# Tuning a minibinder against an Enterococcus faecium glycosyltransferase

The starting design is a 70-residue minibinder that meets its target, a glycosyltransferase from Enterococcus faecium, with two helices and the loop between them. All structures and outcomes here come from computer prediction, with nothing measured.

Target sequence: MQDKTTSSKKFITACRLDKQKNLPLMIDAIGKLIHEGYECELDIYGEGGLKTELESYINHNGLTEFVHLKEFTNKIHEKMQNAAGFVISSDYEGISNSMLEALAIGVPVIATDCPVGGARMYLGDRNEIGHLVECNNLDKLTDAMRRVLLDRESVVRKAQKGIKLRKELTSKNISNIWYEYLNQFF

Starting binder: GIKEKMKELDEQIKREMEKKGIKDYPKENVRIYREAVEDALKSGSPQIGVPSVKEFVEILAKLVKKKKER

The two are predicted to dock like this:
Amino acid sequence: MQDKTTSSKKFITACRLDKQKNLPLMIDAIGKLIHEGYECELDIYGEGGLKTELESYINHNGLTEFVHLKEFTNKIHEKMQNAAGFVISSDYEGISNSMLEALAIGVPVIATDCPVGGARMYLGDRNEIGHLVECNNLDKLTDAMRRVLLDRESVVRKAQKGIKLRKELTSKNISNIWYEYLNQFF
Amino acid sequence: GIKEKMKELDEQIKREMEKKGIKDYPKENVRIYREAVEDALKSGSPQIGVPSVKEFVEILAKLVKKKKER
Repeated sequence: MQDKTTSSKKFITACRLDKQKNLPLMIDAIGKLIHEGYECELDIYGEGGLKTELESYINHNGLTEFVHLKEFTNKIHEKMQNAAGFVISSDYEGISNSMLEALAIGVPVIATDCPVGGARMYLGDRNEIGHLVECNNLDKLTDAMRRVLLDRESVVRKAQKGIKLRKELTSKNISNIWYEYLNQFF
Repeated sequence: GIKEKMKELDEQIKREMEKKGIKDYPKENVRIYREAVEDALKSGSPQIGVPSVKEFVEILAKLVKKKKER
């Protein structure tokens, strides 16, 4: 029995700690799962101007046992390896570097389908490797996270397909992705 | 700190764009690139998904050229 697959009830994210990332939505989703009786946690890695506000938000909602603002690390890939899922809740997002890293490791990914299309551009026609959810929709985000906890066979199969993207993360392919992304503003 | 790194990034972007003669481009493109670099720096994630300044400017040059050929 692998500790990695049977013991992990921890979601992870890694990003700037600012308003764009809409971390309160992600925290609220954890709160909803806890209220529904699920065992889970959330580790938030990164730095940013909202750190103190997020600490207060977690505390006010009674979630300090479940949601953790972690110290900065340059070993985020090691933290991701045992995660149940990697989550992005942004109101808008380009191409998230940490999302690409999570996909390459084979961690299940949940991302909002937000403007300006970064997650959709990479995951859109590849829903079999990740979960795109409506922006600013607590119920949909919670539903995706719940599925990650409950339907491990489907989630693992999707994550295994994401490992193939590691072979596609070359300088040329990254440049092509950015070309298409930036082209939409012309 | 990060403030200084972002200032150096801005200067490098300006220099590379001047070398390529890029003048007519959406300002959102530069803002989005800057935010991606800053996000990588603050998240602790390596920049495997973010192009270098030279690569970014080459992409812009191609897009500007494509628009002019319409």

The binder's second helix runs past the target's R16 and K21, with binder D39 forming salt bridges to both. The loop that follows hydrogen-bonds to target N97, E101 and W178. The third helix, joined by binder P26, N29 and I32, covers a largely hydrophobic stretch of the target from W178 to F186.

Each variant is built from the incumbent, the best design up to that point, and compared with it. Mutations always refer to the binder.

1. Does S45H with L63I improve binding? Prediction: no, it makes binding worse. In the loop, H45 keeps serine's hydrogen bond to target E101 but leaves target S98, and binder I48 loses its backbone hydrogen bond to target N97. In the third helix, I63 touches the same residues as leucine. The loop disturbance is a plausible cause, though the two mutations cannot be separated.

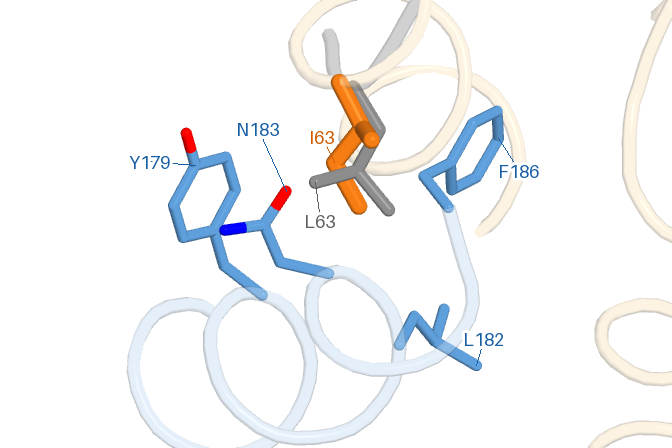
L63I beside target Y179, L182, N183 and F186, with the old side chain gray, the new one orange and target residues blue. Here and below, any dashes link polar atoms that lie close in one sampled model; the text follows the consensus of the predictions, so the two can differ.

2. Do Y25M and P26I make a better or a worse binder? Prediction: a worse one. Both sit in the loop before the second helix. Position 25 loses its faint contact with target F186, while I26 keeps F186 but gives up proline's contact with target F185. Binder L60 also leaves F186. A new hydrogen bond from binder N29 to the backbone of target L182 apparently cannot offset the thinner aromatic packing.

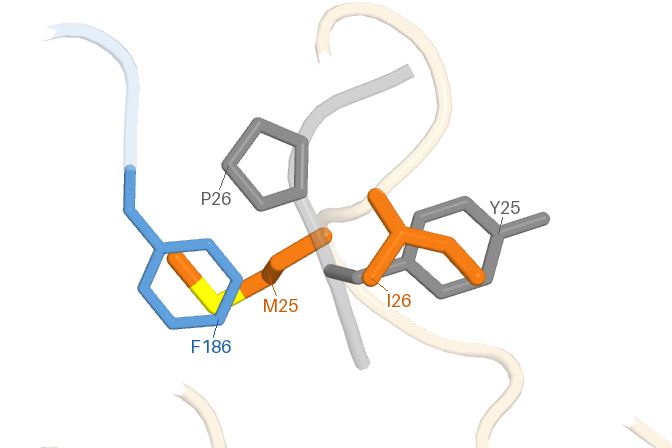
P26I and Y25M near target F186, with the old binder laid onto the new pose.

3. What's the verdict on G49A with L63A? Prediction: unfavorable, with weaker binding. A49 retains the loop's backbone hydrogen bonds to target N97 and W178. A63, however, no longer reaches target L182 or N183, and binder E55 loses its hydrogen bond to target S171. Shrinking the leucine probably leaves the hydrophobic surface poorly covered, although G49A may contribute.

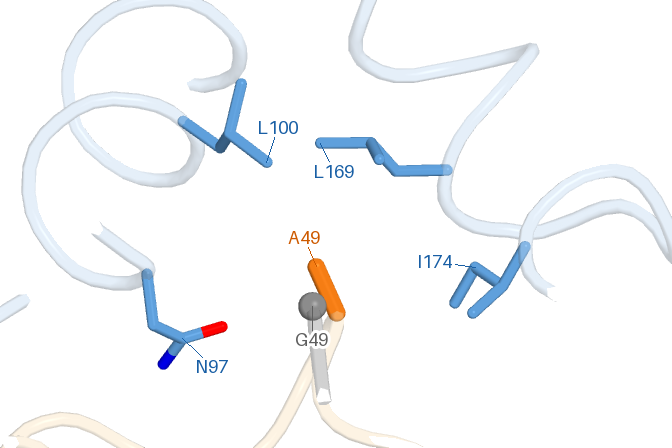
G49A among target N97, L100, L169 and I174.

4. What affinity change is expected for S45D? Prediction: a decrease. Serine's hydrogen bond to target E101 gives way to two negative charges close together, so repulsion is the likely explanation. Farther off, binder D39 also loses its salt bridge to target R16.

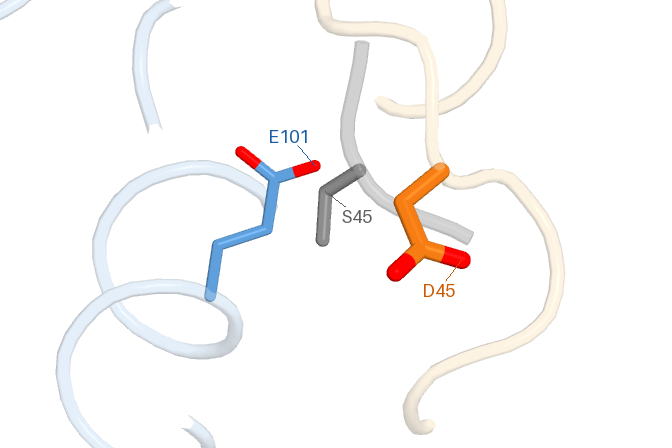
S45D next to target E101, with the old binder laid onto the new pose.

5. How does K62Q affect recognition of the target? Prediction: recognition looks essentially the same. Lysine in the third helix rests against target Y179, whereas glutamine only grazes it. That contact seems to contribute little, and the starting design remains the incumbent.

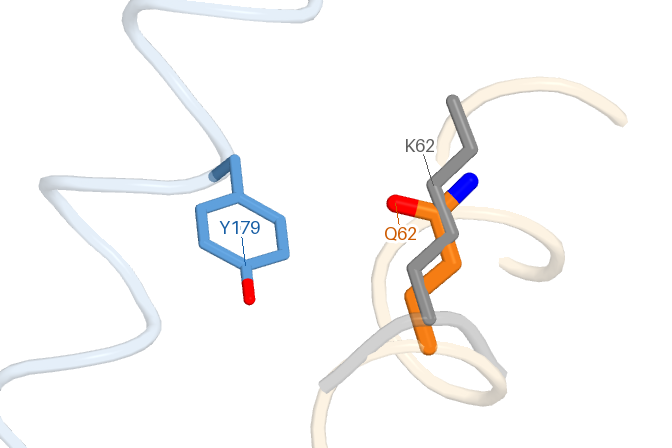
K62Q beside target Y179.

6. Does N29V improve binding? Prediction: no, it's roughly neutral. This second-helix asparagine touches target L182, and valine adds target F185. A nonpolar side chain suits those neighbors, but the added contact brings no clear benefit, and the mutation is not kept.

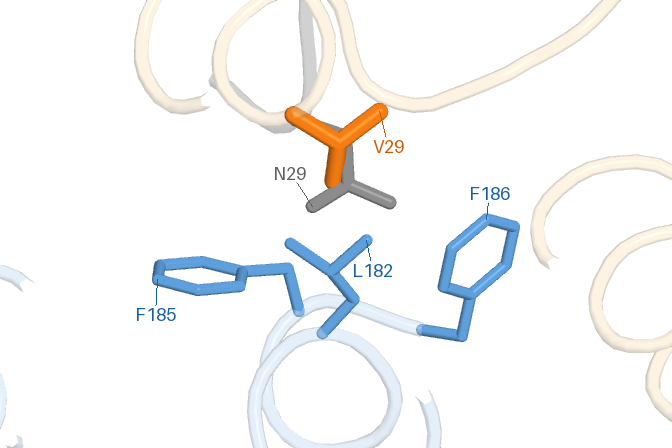
N29V facing target L182, F185 and F186.

7. Does P51F make a better or a worse binder? Prediction: a worse one. Phenylalanine touches target W178 just as the loop proline does, but binder I59 loses that tryptophan, and the hydrogen bonds from binder I48 to target N97 and binder E55 to target S171 disappear. The compact, rigid proline may help hold its neighbors in place.

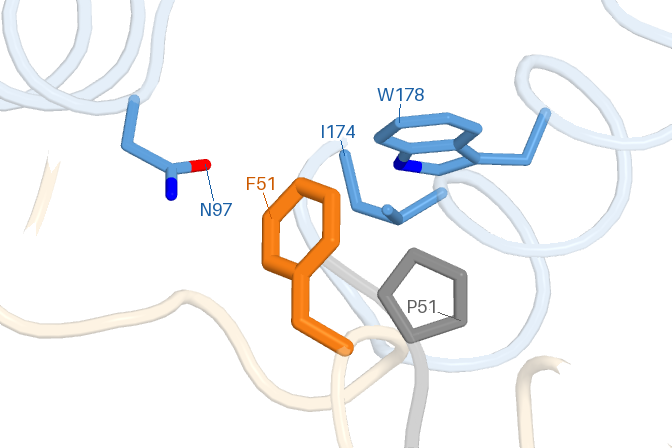
P51F near target N97, I174 and W178.

8. What's the verdict on D24E with E35R? Prediction: unfavorable, with weaker binding. Loop position 24 loses its marginal contact with target F186. In the second helix, E35's backbone-mediated hydrogen bond with target R16 is replaced by one arginine lying against another. Charge repulsion is a reasonable suspect, but binder P26 and L60 also lose contact with target F185 and F186, respectively.

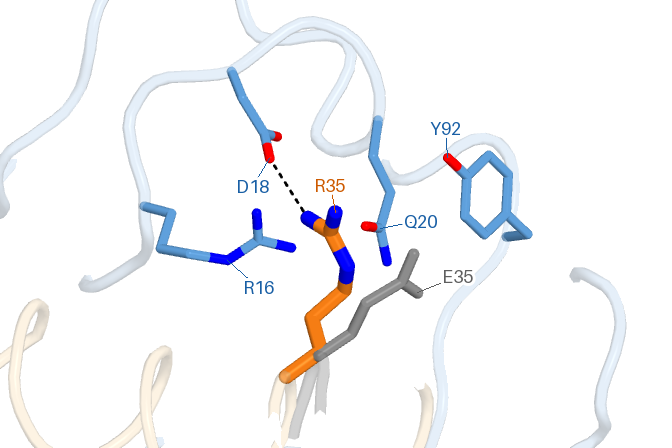
E35R with target R16, D18, Q20 and Y92.

9. What affinity change is expected for S45I with G49F? Prediction: an increase. I45 gives up serine's hydrogen bond but reaches target A14, I76 and M80 while still touching S98 and E101. F49 preserves glycine's backbone hydrogen bonds and adds contacts with target L100, E101, L169 and I174. The loop appears to be filling hydrophobic space that the small residues leave open. Both mutations carry forward in the new incumbent.

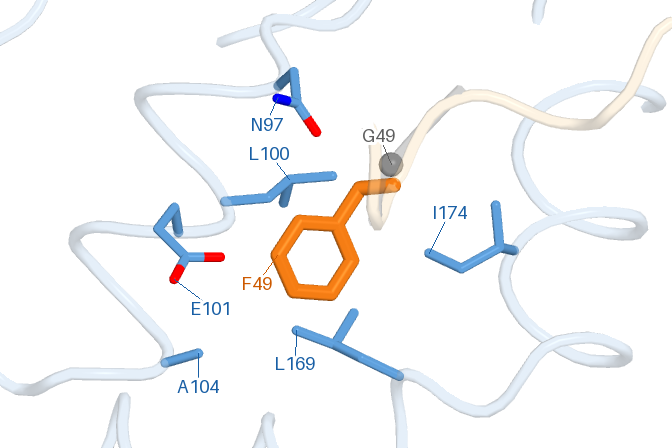
G49F among target N97, L100, E101, A104, L169 and I174.

10. How do D39M and Q47M affect recognition? Prediction: recognition suffers badly. M39 touches target N97 but forfeits aspartate's salt bridges to target R16 and K21, and loop position 47 loses its slight contact with N97. The binder shifts, with its E38 and K42 both leaving R16. Removing a charged anchor could explain this, though neither mutation is tested alone.

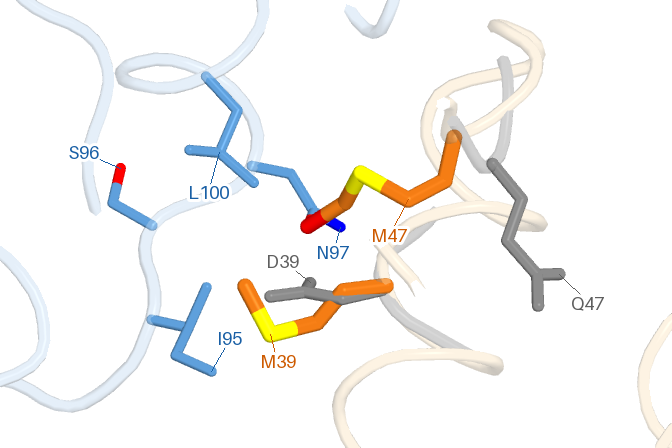
D39M and Q47M near target I95, S96, N97 and L100, with the old binder laid onto the new pose.

11. Does N29L improve binding? Prediction: yes. Where asparagine touches only target L182, leucine spans L182, F185 and F186, and the design gains even though binder I32 loses target W178 and Y181. Leucine's longer reach may explain why it helps where valine does not, although valine was tried with the original loop. N29L joins the incumbent.

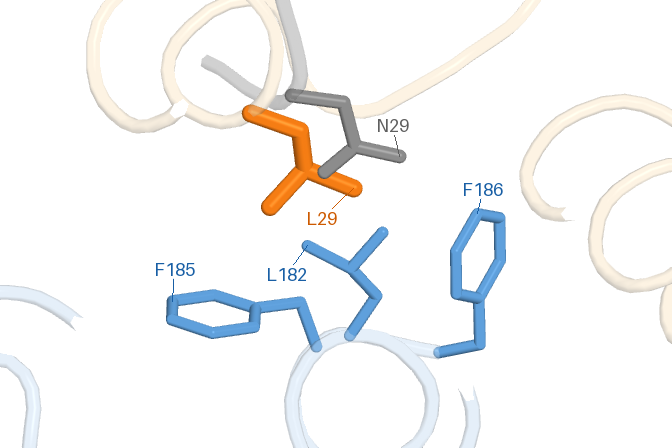
N29L against target L182, F185 and F186.

12. Do P51L and L63F make a better or a worse binder? Prediction: a much worse one. L51 keeps proline's contacts with target I174 and W178 and adds S175, while F63 loses leucine's contact with target Y179. Binder P26 comes away from target F185 and F186, and binder E28 from F185. The extra bulk may pry this end of the interface open, but either mutation could be responsible.

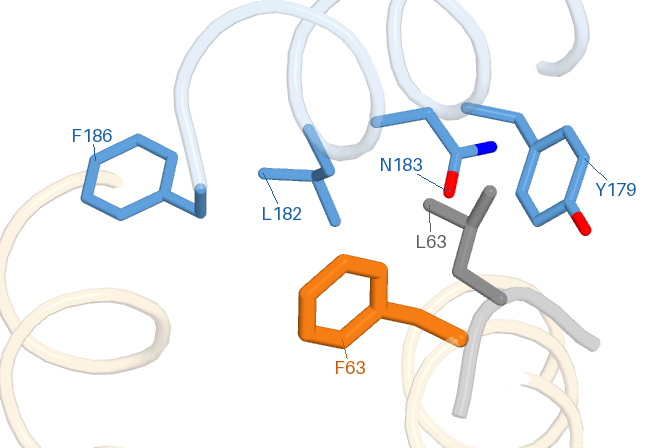
L63F beside target Y179, L182, N183 and F186.

13. What's the verdict on E35D with Q47M? Prediction: favorable, with stronger binding. In the incumbent, E35 lies against target Y92. The shorter D35 instead makes a backbone-mediated hydrogen bond with target R16, and binder D39 swaps its R16 salt bridge for a hydrogen bond to that residue's backbone. M47, like glutamine, only brushes target N97. A better fit around R16 is plausible, but the credit belongs to the pair, and both are kept. Q47M's presence here also points toward D39M as the cause of variant 10's loss.

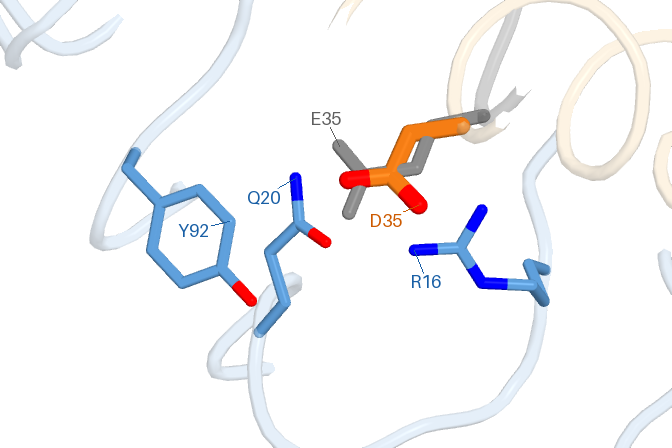
E35D with target R16, Q20 and Y92.

14. What affinity change is expected for F49G with V50I? Prediction: none to speak of. Glycine drops the ring's contacts with target N97, L100, E101, L169 and T170 but keeps both backbone hydrogen bonds. I50 touches N97 as valine does. The contacts do not readily explain why losing so much packing costs so little. Perhaps I45 supplies much of variant 9's gain, or I50 compensates. The incumbent stays.

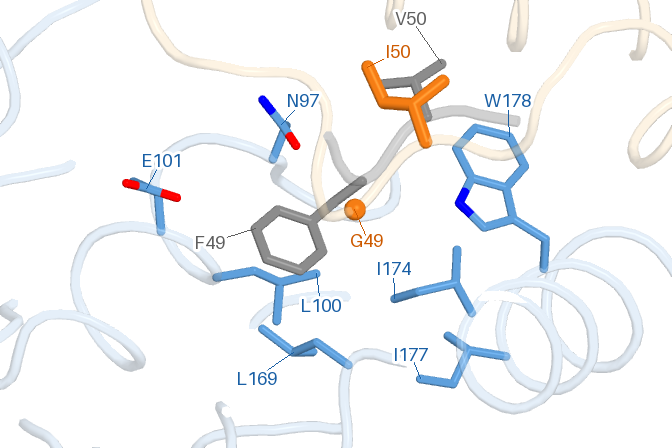
F49G and V50I near target N97, L100, E101, L169, I174, I177 and W178.

15. How do S43A and P46N affect recognition? Prediction: recognition suffers badly. In the second helix, A43 keeps serine's contacts with target A14 and C15. N46 loses proline's contact with target H77 and its backbone hydrogen bond to target N97, and merely skims target E101. Binder I45 leaves target M80, while binder F49 loses its hydrogen bond and V50 its contact with N97. Proline may brace the loop, although losing the serine hydroxyl could matter too.

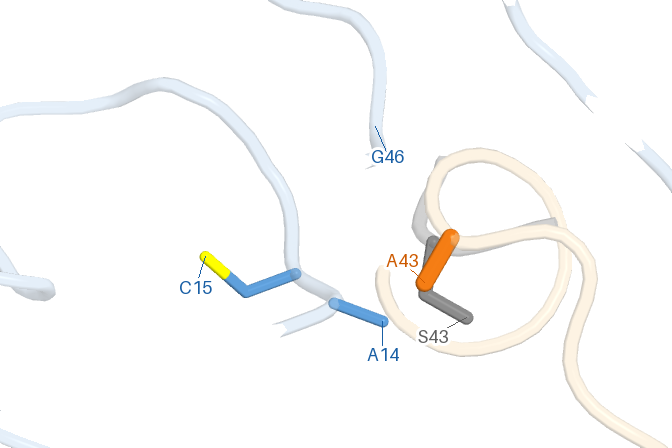
S43A beside target A14, C15 and G46.

The best design overall is variant 13, which carries N29L, E35D, S45I, Q47M and G49F. It is predicted to bind far better than the start, with a confidently modelled interface.

Final binder: GIKEKMKELDEQIKREMEKKGIKDYPKELVRIYRDAVEDALKSGIPMIFVPSVKEFVEILAKLVKKKKER

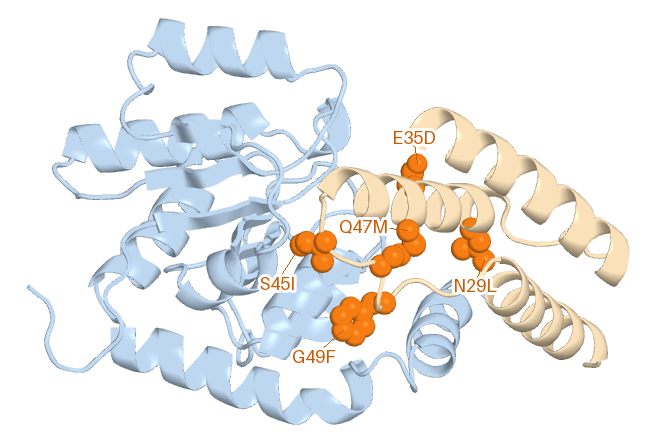
The whole final complex, with the target pale blue, the binder pale orange and side chains that differ from the start as orange spheres.

So what does this target want? Along its W178 to F186 stretch, the predictions favor well-fitted hydrophobic coverage: leucine at binder positions 29 and 63, with prolines at 26 and 51. Every variant replacing P26, P51 or L63 fares worse, though only P51F is tested alone. Binder position 62 tolerates glutamine.

In the central loop, the predictions favor isoleucine at binder position 45, reaching target A14, I76 and M80, along with P46 and an intact set of backbone hydrogen bonds to target N97 and W178. Phenylalanine fits at binder position 49 but may be dispensable. Near target R16 and K21, they favor aspartates at binder positions 35 and 39.

The changes to avoid, on these predictions, are a negative charge beside target E101, an aromatic ring at binder position 51 and, less certainly, a positive charge beside target R16 or the loss of binder D39.